# Fitting a nanobody to the helix and strands of a UPF0102 protein

The target is C0617_16230, a bacterial protein of the UPF0102 family. The site of interest combines a helix rich in positively charged side chains with a neighbouring stretch of strands.

Target sequence: MTEERLSLGRWGEEQASRFLRRKGMKILDRNMRTPVGEIDIVARLGKTLVFVEVKTRSSDAFGSPQEAVGPAKQRQILRTAQWYLGAGKGRGLQPRFDVVAVRPGQGGAASIEHIEDAFGA

Starting nanobody (VHH) sequence: QWQLVESGGGLVQAGGSLRLSCTASGFTVSSYDVGWYRQTAGNEREWVAFIDVSGNSYYADSVKGRFTISRDNAKNTVYLQMNSLKPEDTAVYYCAAFDDDDDDDDAYWGQGTPVTVSS

Predicted starting complex, target first:
């Protein structure tokens, strides 16, 4: 189960990355690590710097954007983004925090829900 | 040589409908993600809708419930049915097909078809 969950998570992040590119975003980093945490995807859309949490689900259950990412995870993501911006990356860009929920579909397809601006600083 | 050709644009009154077509040559349209994008003067191109290889359709919030993307494999064509058009929908509409590499990839763009929605 652990190897299968890691493999599903990597697949989900790949599906999210492709989906975001189709929506016109440029992927800047994946699994971006800092001393204070990590971000699944960092992307750019025009003047917006988008920090993305990817949730890969094996079930059909959906929650609200707030329920998909709990307060502790939101704080970790916000802290990590602040570190990233403080390192001089993304100067002049407006940060946004998104959630992408990915479920396996038939034939290897993905079912994707993209929650833009899911939580704020 | 891959080609995408858009057609169906024009002038329409608010509340009206148009159907845009994106016809592919040199490749099979159902093997790729295909999307519709639009651009107004002085602004970056914005995503409208796309259909993936499995036939799942996705829409920008601004067009949900009014626009429908579809694919006709026999005609090698992707359509955008635009209903309940608003002046804010005025733009040049482009289709694009995406090679599904994990790189910022070889997107193949059409020439664009202008749509004007008058109030």
């Amino acid at each position: 189960m652990t190897e299968e969950r890691l493999s599903l998570g990597r697949w989900g992040e790949e599906q999210a990355s492709r989906f975001l590119r189709r929506k016109g975003m440029k992927i800047l980093d994946r699994n971006m690590r800092t001393p204070v945490g990590e971000i699944d995807i960092v992307a750019r859309l025009g003047k917006t710097l988008v920090f993305v949490e990817v949730k890969t689900r094996s079930s059909d259950a959906f929650g609200s954007p707030q329920e998909a990412v709990g307060p502790a995870k939101q704080r970790q993501i916000l802290r990590t983004a602040q570190w990233y911006l403080g390192a001089g990356k993304g100067r002049g860009l407006q940060p946004r925090f998104d959630v992408v929920a990915v479920r396996p579909g038939q034939g290897g397809a993905a079912s994707i829900e993209h929650i833009e601006d899911a939580f704020g600083a | 040589q891959w080609q995408l050709v858009e057609s169906g644009g024009g002038l329409v009154q608010a509340g009206g409908s148009l159907r845009l077509s994106c016809t592919a040559s040199g490749f099979t349209v159902s093997s790729y993600d295909v999307g519709w994008y639009r651009q107004t003067a002085g602004n970056e191109r914005e995503w409208v809708a796309f259909i993936d290889v499995s036939g799942n359709s996705y829409y920008a919030d601004s067009v949900k419930g009014r626009f429908t993307i579809s694919r006709d494999n026999a005609k090698n064509t992707v359509y955008l049915q635009m209903n309940s058009l608003k002046p804010e929908d005025t733009a040049v509409y482009y289709c694009a097909a995406f090679d599904d590499d994990d790189d910022d990839d070889d997107a193949y763009w059409g020439q664009g078809t202008p749509v004007t929605v008058s109030s």

All structures and binding changes here are computational predictions, with no measurement to confirm them. Residues are numbered sequentially along each chain, not by an antibody scheme.

In the starting model, nanobody residues D33 and D100 pair with arginines on the helix, while W47, F50, Y58 and F98 lie against a surface formed by target F19, R22, K23 and I112. Each step mutates the template, meaning the best nanobody so far.

## The CDR2 edge

Step 1 makes N56Y + D106T, which is predicted to boost binding. In CDR2, N56 hydrogen-bonds to the backbone of target A110. The tyrosine gives up that bond and only grazes target G105, Q106, A109 and A110. Nanobody position 106, in CDR3, has no lasting contact before or after. These contacts do not explain the gain, and neither mutation can be credited alone. Both enter the template.

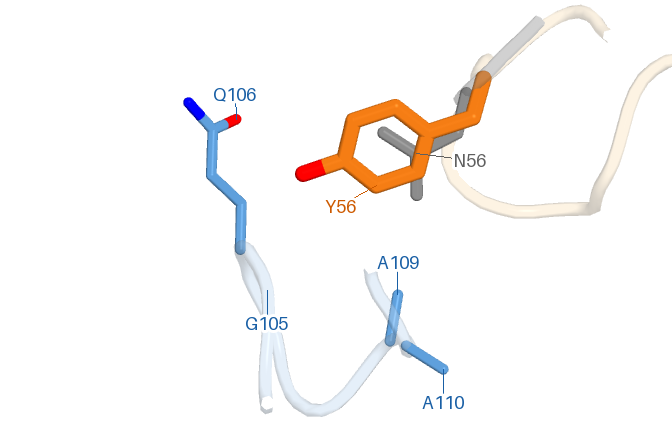
N56Y beside target G105, Q106, A109 and A110, with the old side chain in gray, the new one in orange and target residues in blue. Dashes in these pictures mark polar contacts in a single prediction; a bond that most other predictions lack is treated as absent in the text.

## Around the arginines of the helix

With F98Q + D105W in step 2, predicted binding is sharply reduced. Both positions lie in CDR3. In the template, F98 rests against target R22, and D105 forms salt bridges with target R21 and R22. An arginine offers a positive charge for an acid and a flat surface for a ring, and this pair removes a partner of each kind. The variant has no reliable binding pose, so its new contacts are unknown and the template stays.

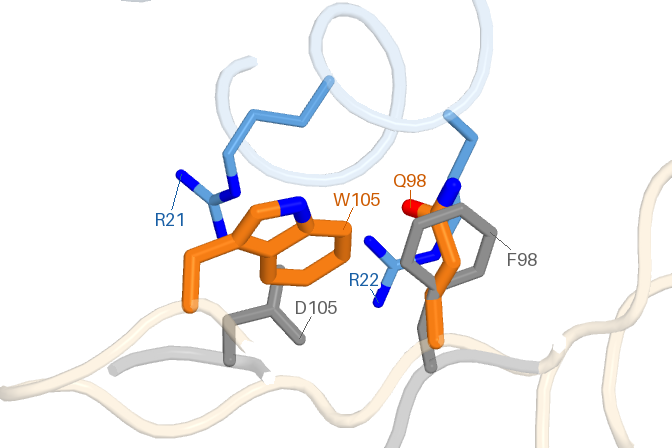
F98Q + D105W overlaid on the template's pose, with target R21 and R22.

Step 3 tries F98Y + D105S, and the modelled interaction gets much weaker. Tyrosine keeps the ring that meets target R22 but adds a hydroxyl, while serine drops the charge that pairs with target R21 and R22. The hydroxyl may fit poorly, or the charge may be missed. The variant cannot be placed on the target with confidence, which leaves both readings open.

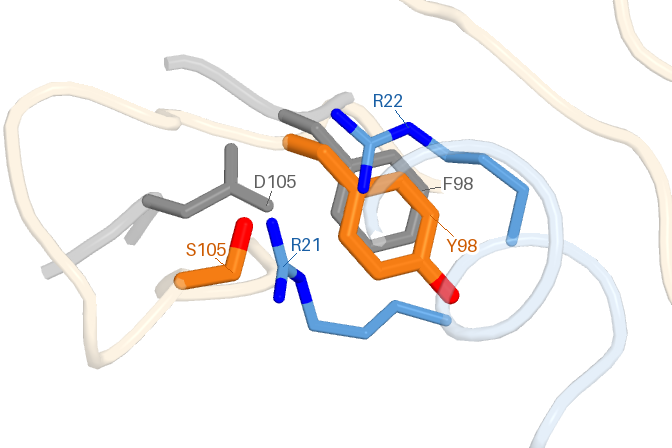
F98Y + D105S near target R21 and R22.

In step 4, Y58M + D100Q is far inferior by the score. The template's Y58, in CDR2, lies against target F19, and its D100, in CDR3, forms a salt bridge with target R18. Methionine is hydrophobic but lacks a rigid flat face, and glutamine is polar but uncharged. No dependable complex emerges, plausibly because neither can take over the job of the residue it replaces.

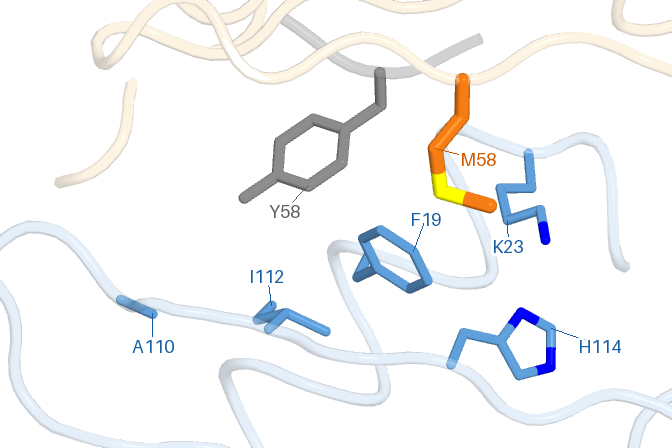
Y58M among target F19, K23, A110, I112 and H114.

D33E + D105K, in step 5, is predicted to diminish binding greatly. In CDR1, D33 forms salt bridges with target R18 and R22 and also nestles against R22. Glutamate preserves the charge but holds it one carbon farther out. Lysine at nanobody position 105 puts a positive charge where an acid faces target R21 and R22. Repulsion is a reasonable suspect, although the pose is too uncertain to show it and the longer acid may contribute.

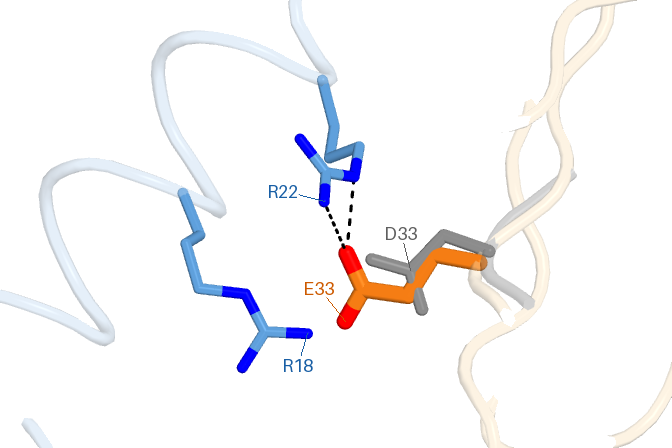
D33E with target R18 and R22.

Step 6 introduces F98M + D105E, and predicted binding is strongly reduced. On paper both mutations are mild: position 98 stays hydrophobic beside target R22, and position 105 keeps the charge that pairs with target R21 and R22. Yet the model finds no convincing arrangement for the complex. This suggests that shape or reach matters at one or both positions, beyond the general class of side chain.

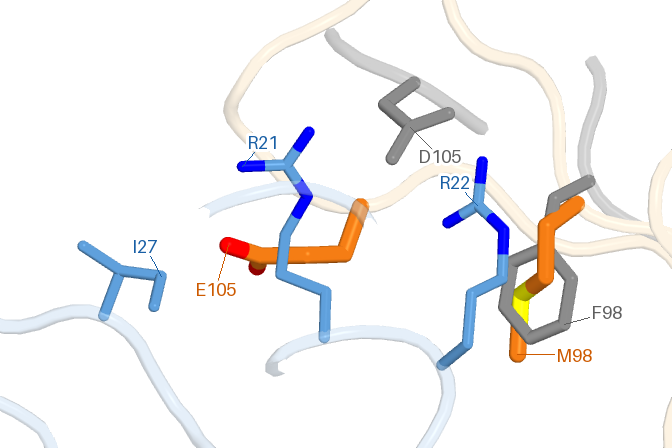
F98M + D105E laid onto the template's pose, beside target R21, R22 and I27.

The modelled interaction for step 7, D33Y + D100S, is far weaker. These aspartates are the template's salt-bridge partners for target R18, and D33 also serves target R22. Both become neutral, and position 33 gains a bulky ring. The variant's placement is unreliable, so lost charge pairing is a likely explanation, with crowding as a possible addition.

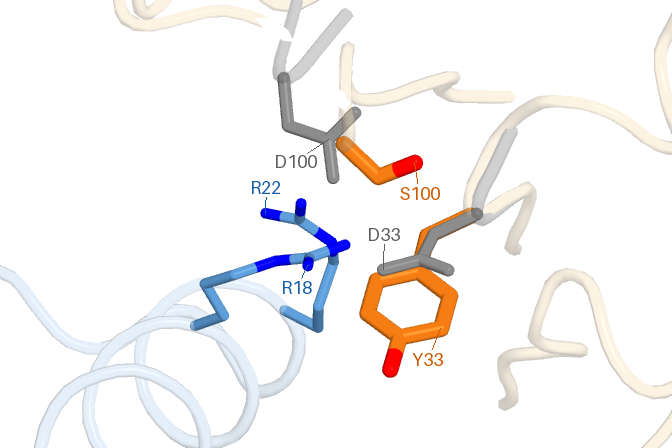
D33Y + D100S superimposed on the template's pose, with target R18 and R22.

Step 8 puts D33Q + D100Y at the same positions and is also far inferior by the score. Glutamine and tyrosine can both hydrogen-bond, but neither can reproduce a salt bridge to target R18 or R22, and no trustworthy pose results. Since a different neutral pair fares as poorly as the one in step 7, the helix appears to need negative charge at one or both of these positions.

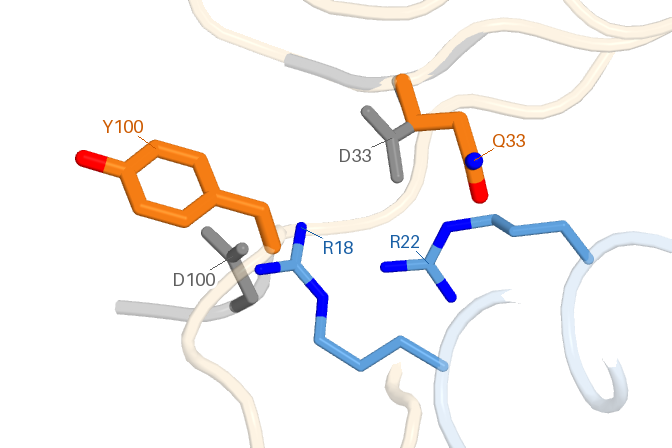
D33Q + D100Y on the template's pose, next to target R18 and R22.

In step 9, F50W + F98I is predicted to diminish binding by a wide margin. F50, in CDR2, touches target F19 and R22, so the template meets R22 with rings from both CDR2 and CDR3. The mutations enlarge one ring and replace the other with a branched aliphatic chain. Either could spoil the fit around the arginine, but the modelled complex is too doubtful to say which.

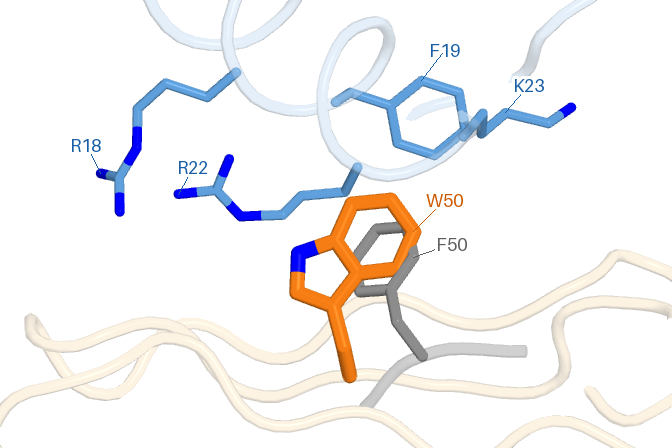
F50W with target R18, F19, R22 and K23.

With step 10, F98N + D100S, predicted binding is again much reduced. CDR3 gives up its ring against target R22 and its salt bridge to target R18, and the nanobody has no well-defined position on the target. Small, neutral polar side chains presumably offer too little surface and charge to stand in for those contacts.

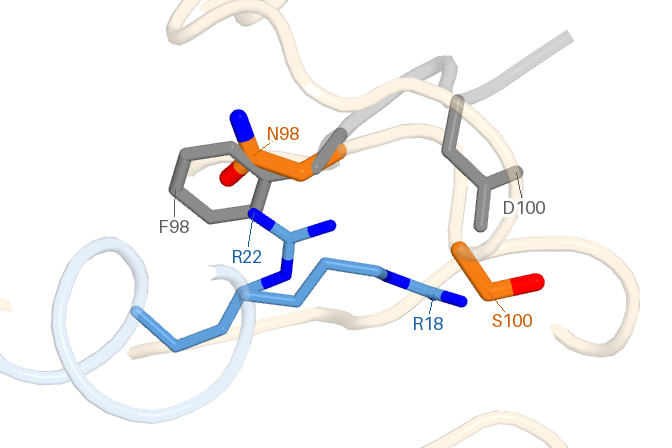
F98N + D100S overlaid on the template's pose, near target R18 and R22.

Step 11 brings D33V + F50V, and the modelled interaction weakens severely. Valine cannot supply the charge that D33 presents to target R18 and R22, and it has less reach than F50 toward target F19 and R22. With no credible pose to inspect, the inference is that R22 is left short of both charge pairing and packing. The template is still the design from step 1.

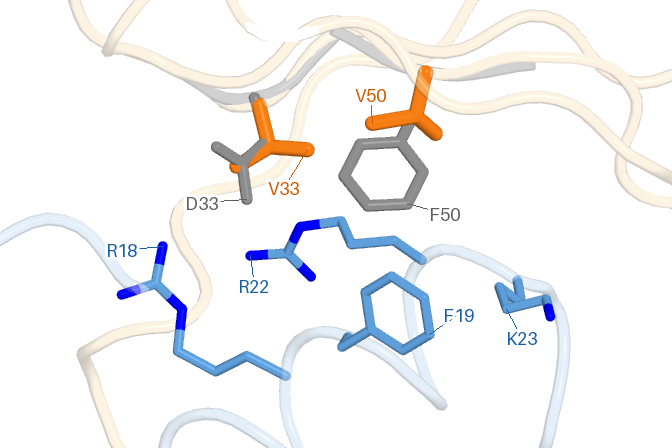
D33V + F50V placed on the template's pose, with target R18, F19, R22 and K23.

## CDR2 between helix and strands

S54M + Y58W, in step 12, is far inferior by the score. In the template, the small S54 sits against target A109, and Y58 against target F19. Both mutations add bulk to CDR2, which may leave the loop unable to lie close to the target. The model cannot settle on a pose, so no particular clash can be identified.

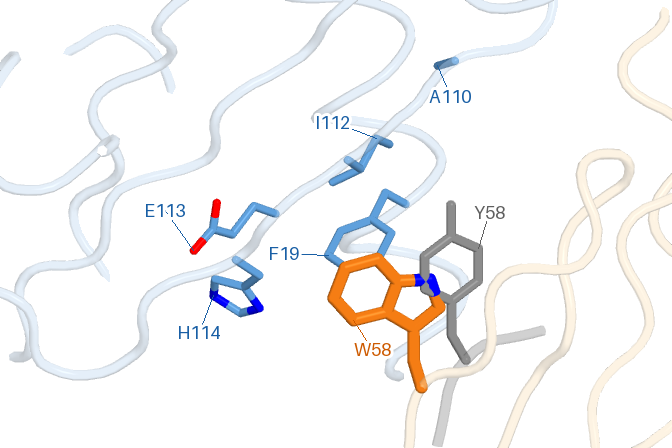
Y58W alongside target F19, A110, I112, E113 and H114.

Step 13 combines F50W + Y58F, and predicted binding is greatly reduced. Both positions contact target F19 in the template, with F50 also reaching target R22. Both remain aromatic, yet the variant has no secure placement. F50W appears here and in step 9, which suggests that tryptophan is too large for the spot. It is not isolated in either step, however, and the missing hydroxyl of Y58 could also matter.

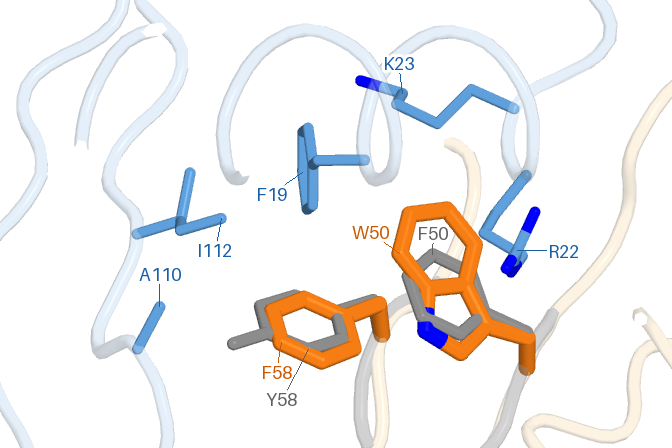
F50W + Y58F laid over the template's pose, with target F19, R22, K23, A110 and I112.

## The strand-facing loop and CDR3

After Y56R + D105G in step 14, predicted binding is essentially unchanged. Where Y56 only brushes the strands, R56 hydrogen-bonds to the backbone of target A110 and leans on target S111. The new glycine loses the salt bridges of D105 to target R21 and R22, and nanobody D33 loses its bridge to target R18. Gains on the strands may offset losses on the helix, and the template is kept.

D105 is therefore dispensable in at least this combination. The large drops in steps 2, 3, 5 and 6 may owe much to the accompanying mutations at positions 98 and 33.

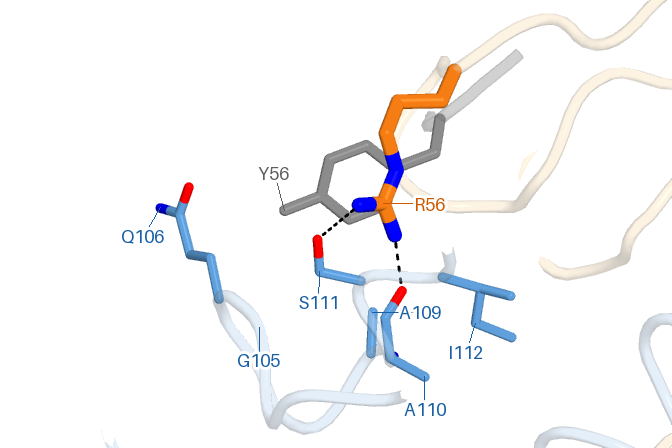
Y56R with target G105, Q106, A109, A110, S111 and I112.

Step 15 makes S54G + D103E, and the modelled interaction gets stronger. S54 rests on target A109, whereas glycine only skims it. Position 103, in CDR3, has no persistent target contact as either acid. The contacts offer no clear explanation, though glycine might let CDR2 adopt a more comfortable backbone shape. Both mutations are carried forward, and in the new template Y56 lies against target A110 and S111.

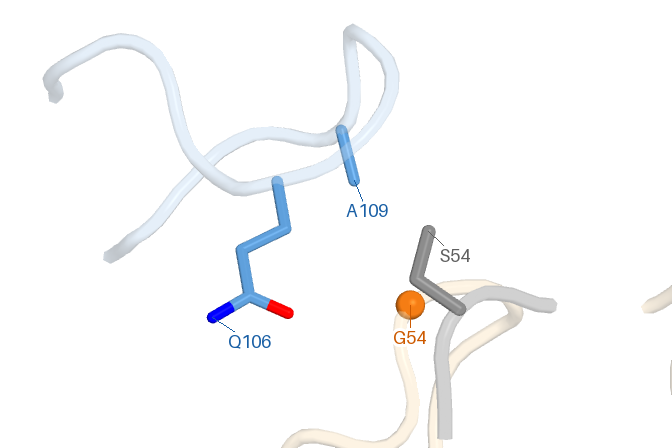
S54G next to target Q106 and A109.

In step 16, Y56W + F98H is predicted to diminish binding steeply. Tryptophan enlarges the ring facing target A110 and S111, while histidine offers target R22 a smaller, more polar ring than phenylalanine. The variant yields no reliable complex and is set aside. Poorer coverage of R22 would agree with several earlier steps, but Y56W may share the responsibility.

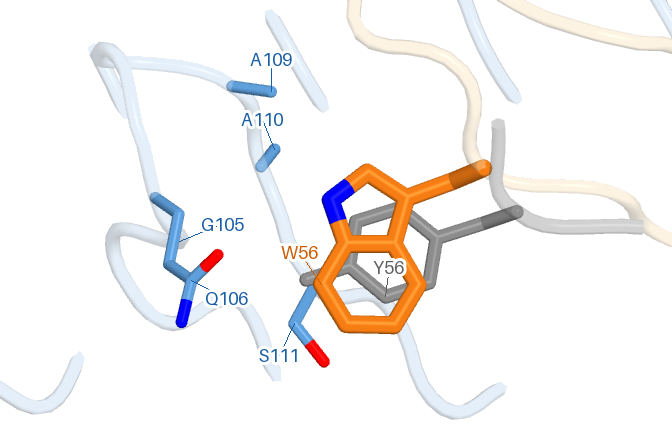
Y56W beside target G105, Q106, A109, A110 and S111.

With D52N + F98W in step 17, predicted binding is improved. In CDR2, D52 hardly meets target A110, but N52 hydrogen-bonds to its backbone, perhaps because an amide can donate a hydrogen bond where a carboxylate cannot. In CDR3, W98 extends across target R21 as well as R22, as suits a broad ring facing flat arginine groups.

Elsewhere, nanobody V53 comes into contact with target A109, while D33 loses its salt bridge to target R18. Each mutation adds a plausible contact, so the gain belongs to the pair, and both join the template.

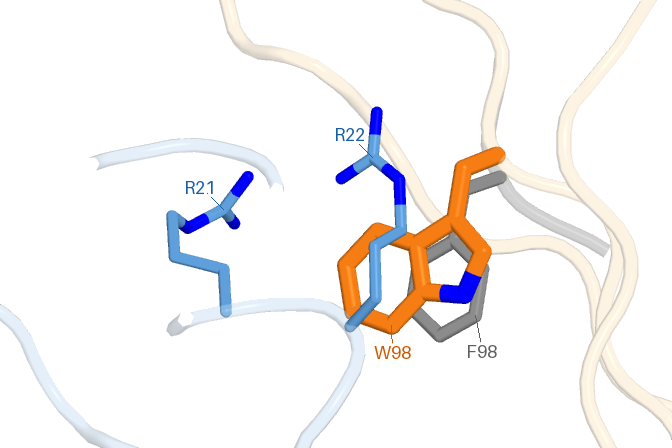
F98W with target R21 and R22.

Step 18 tests Y56I + D104N, and predicted binding stays about level. Y56 now covers target G105, A110 and S111, of which isoleucine keeps only S111. Position 104, in CDR3, makes just a glancing contact with target R21 as either aspartate or asparagine. The tyrosine's wider footprint thus seems not to be essential, at least in this pairing. Neither mutation is adopted.

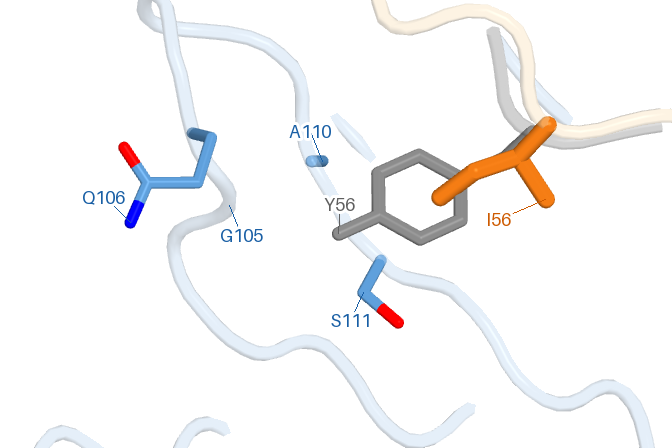
Y56I near target G105, Q106, A110 and S111.

## The whole interface

The best design overall is the template from step 17, which is far superior to the starting nanobody by the score and has a confidently modelled interface. It carries D52N + S54G + N56Y + F98W + D103E + D106T.

Its sequence: QWQLVESGGGLVQAGGSLRLSCTASGFTVSSYDVGWYRQTAGNEREWVAFINVGGYSYYADSVKGRFTISRDNAKNTVYLQMNSLKPEDTAVYYCAAWDDDDEDDTAYWGQGTPVTVSS

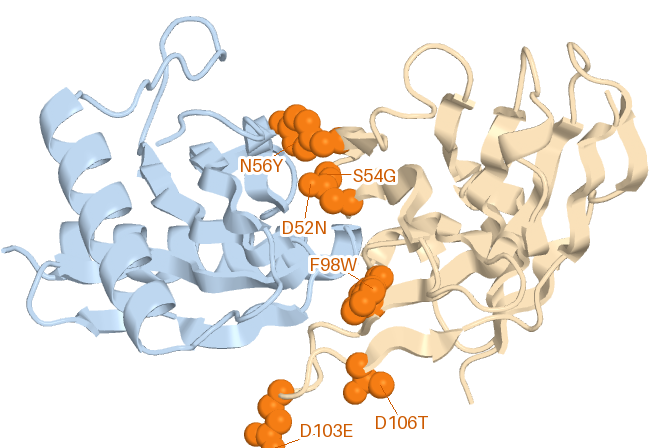
The final complex, with the target in pale blue, the nanobody in pale orange and side chains that differ from the start as orange spheres.

On the helix, the predictions favor a combination of acids and aromatic rings centred on target R22. Nanobody D33 and D105 form salt bridges with it, while Y37, W47, F50 and W98 pack around it, and Y37 also hydrogen-bonds to its backbone. D100 pairs with target R18, W98 and D105 engage target R21, and W47 and F50 meet target K23. Next to this cluster, F50 and Y58 cover target F19, and Y58 reaches target I112 through both packing and a backbone hydrogen bond. One possible liability remains untested, since framework D61 lies near the like-charged target E116.

On the strands, the favored CDR2 has an asparagine at 52 for the backbone of target A110, a valine at 53 against target A109, and a glycine at 54. Position 56 appears more forgiving, with arginine and isoleucine each present in a variant that matches its template.

Because every step changes a pair of residues, preferences at single positions remain inferences. With that caution, the predictions favor aspartate at 33 and 100, phenylalanine at 50, tyrosine at 58, and tryptophan or phenylalanine at 98, with the acid at 105 more negotiable. They argue against neutralizing positions 33 and 100, pointing positive charge at the arginines, shrinking or removing the ring at 98, and treating the aromatic residues at 50, 58 and 98 as freely interchangeable.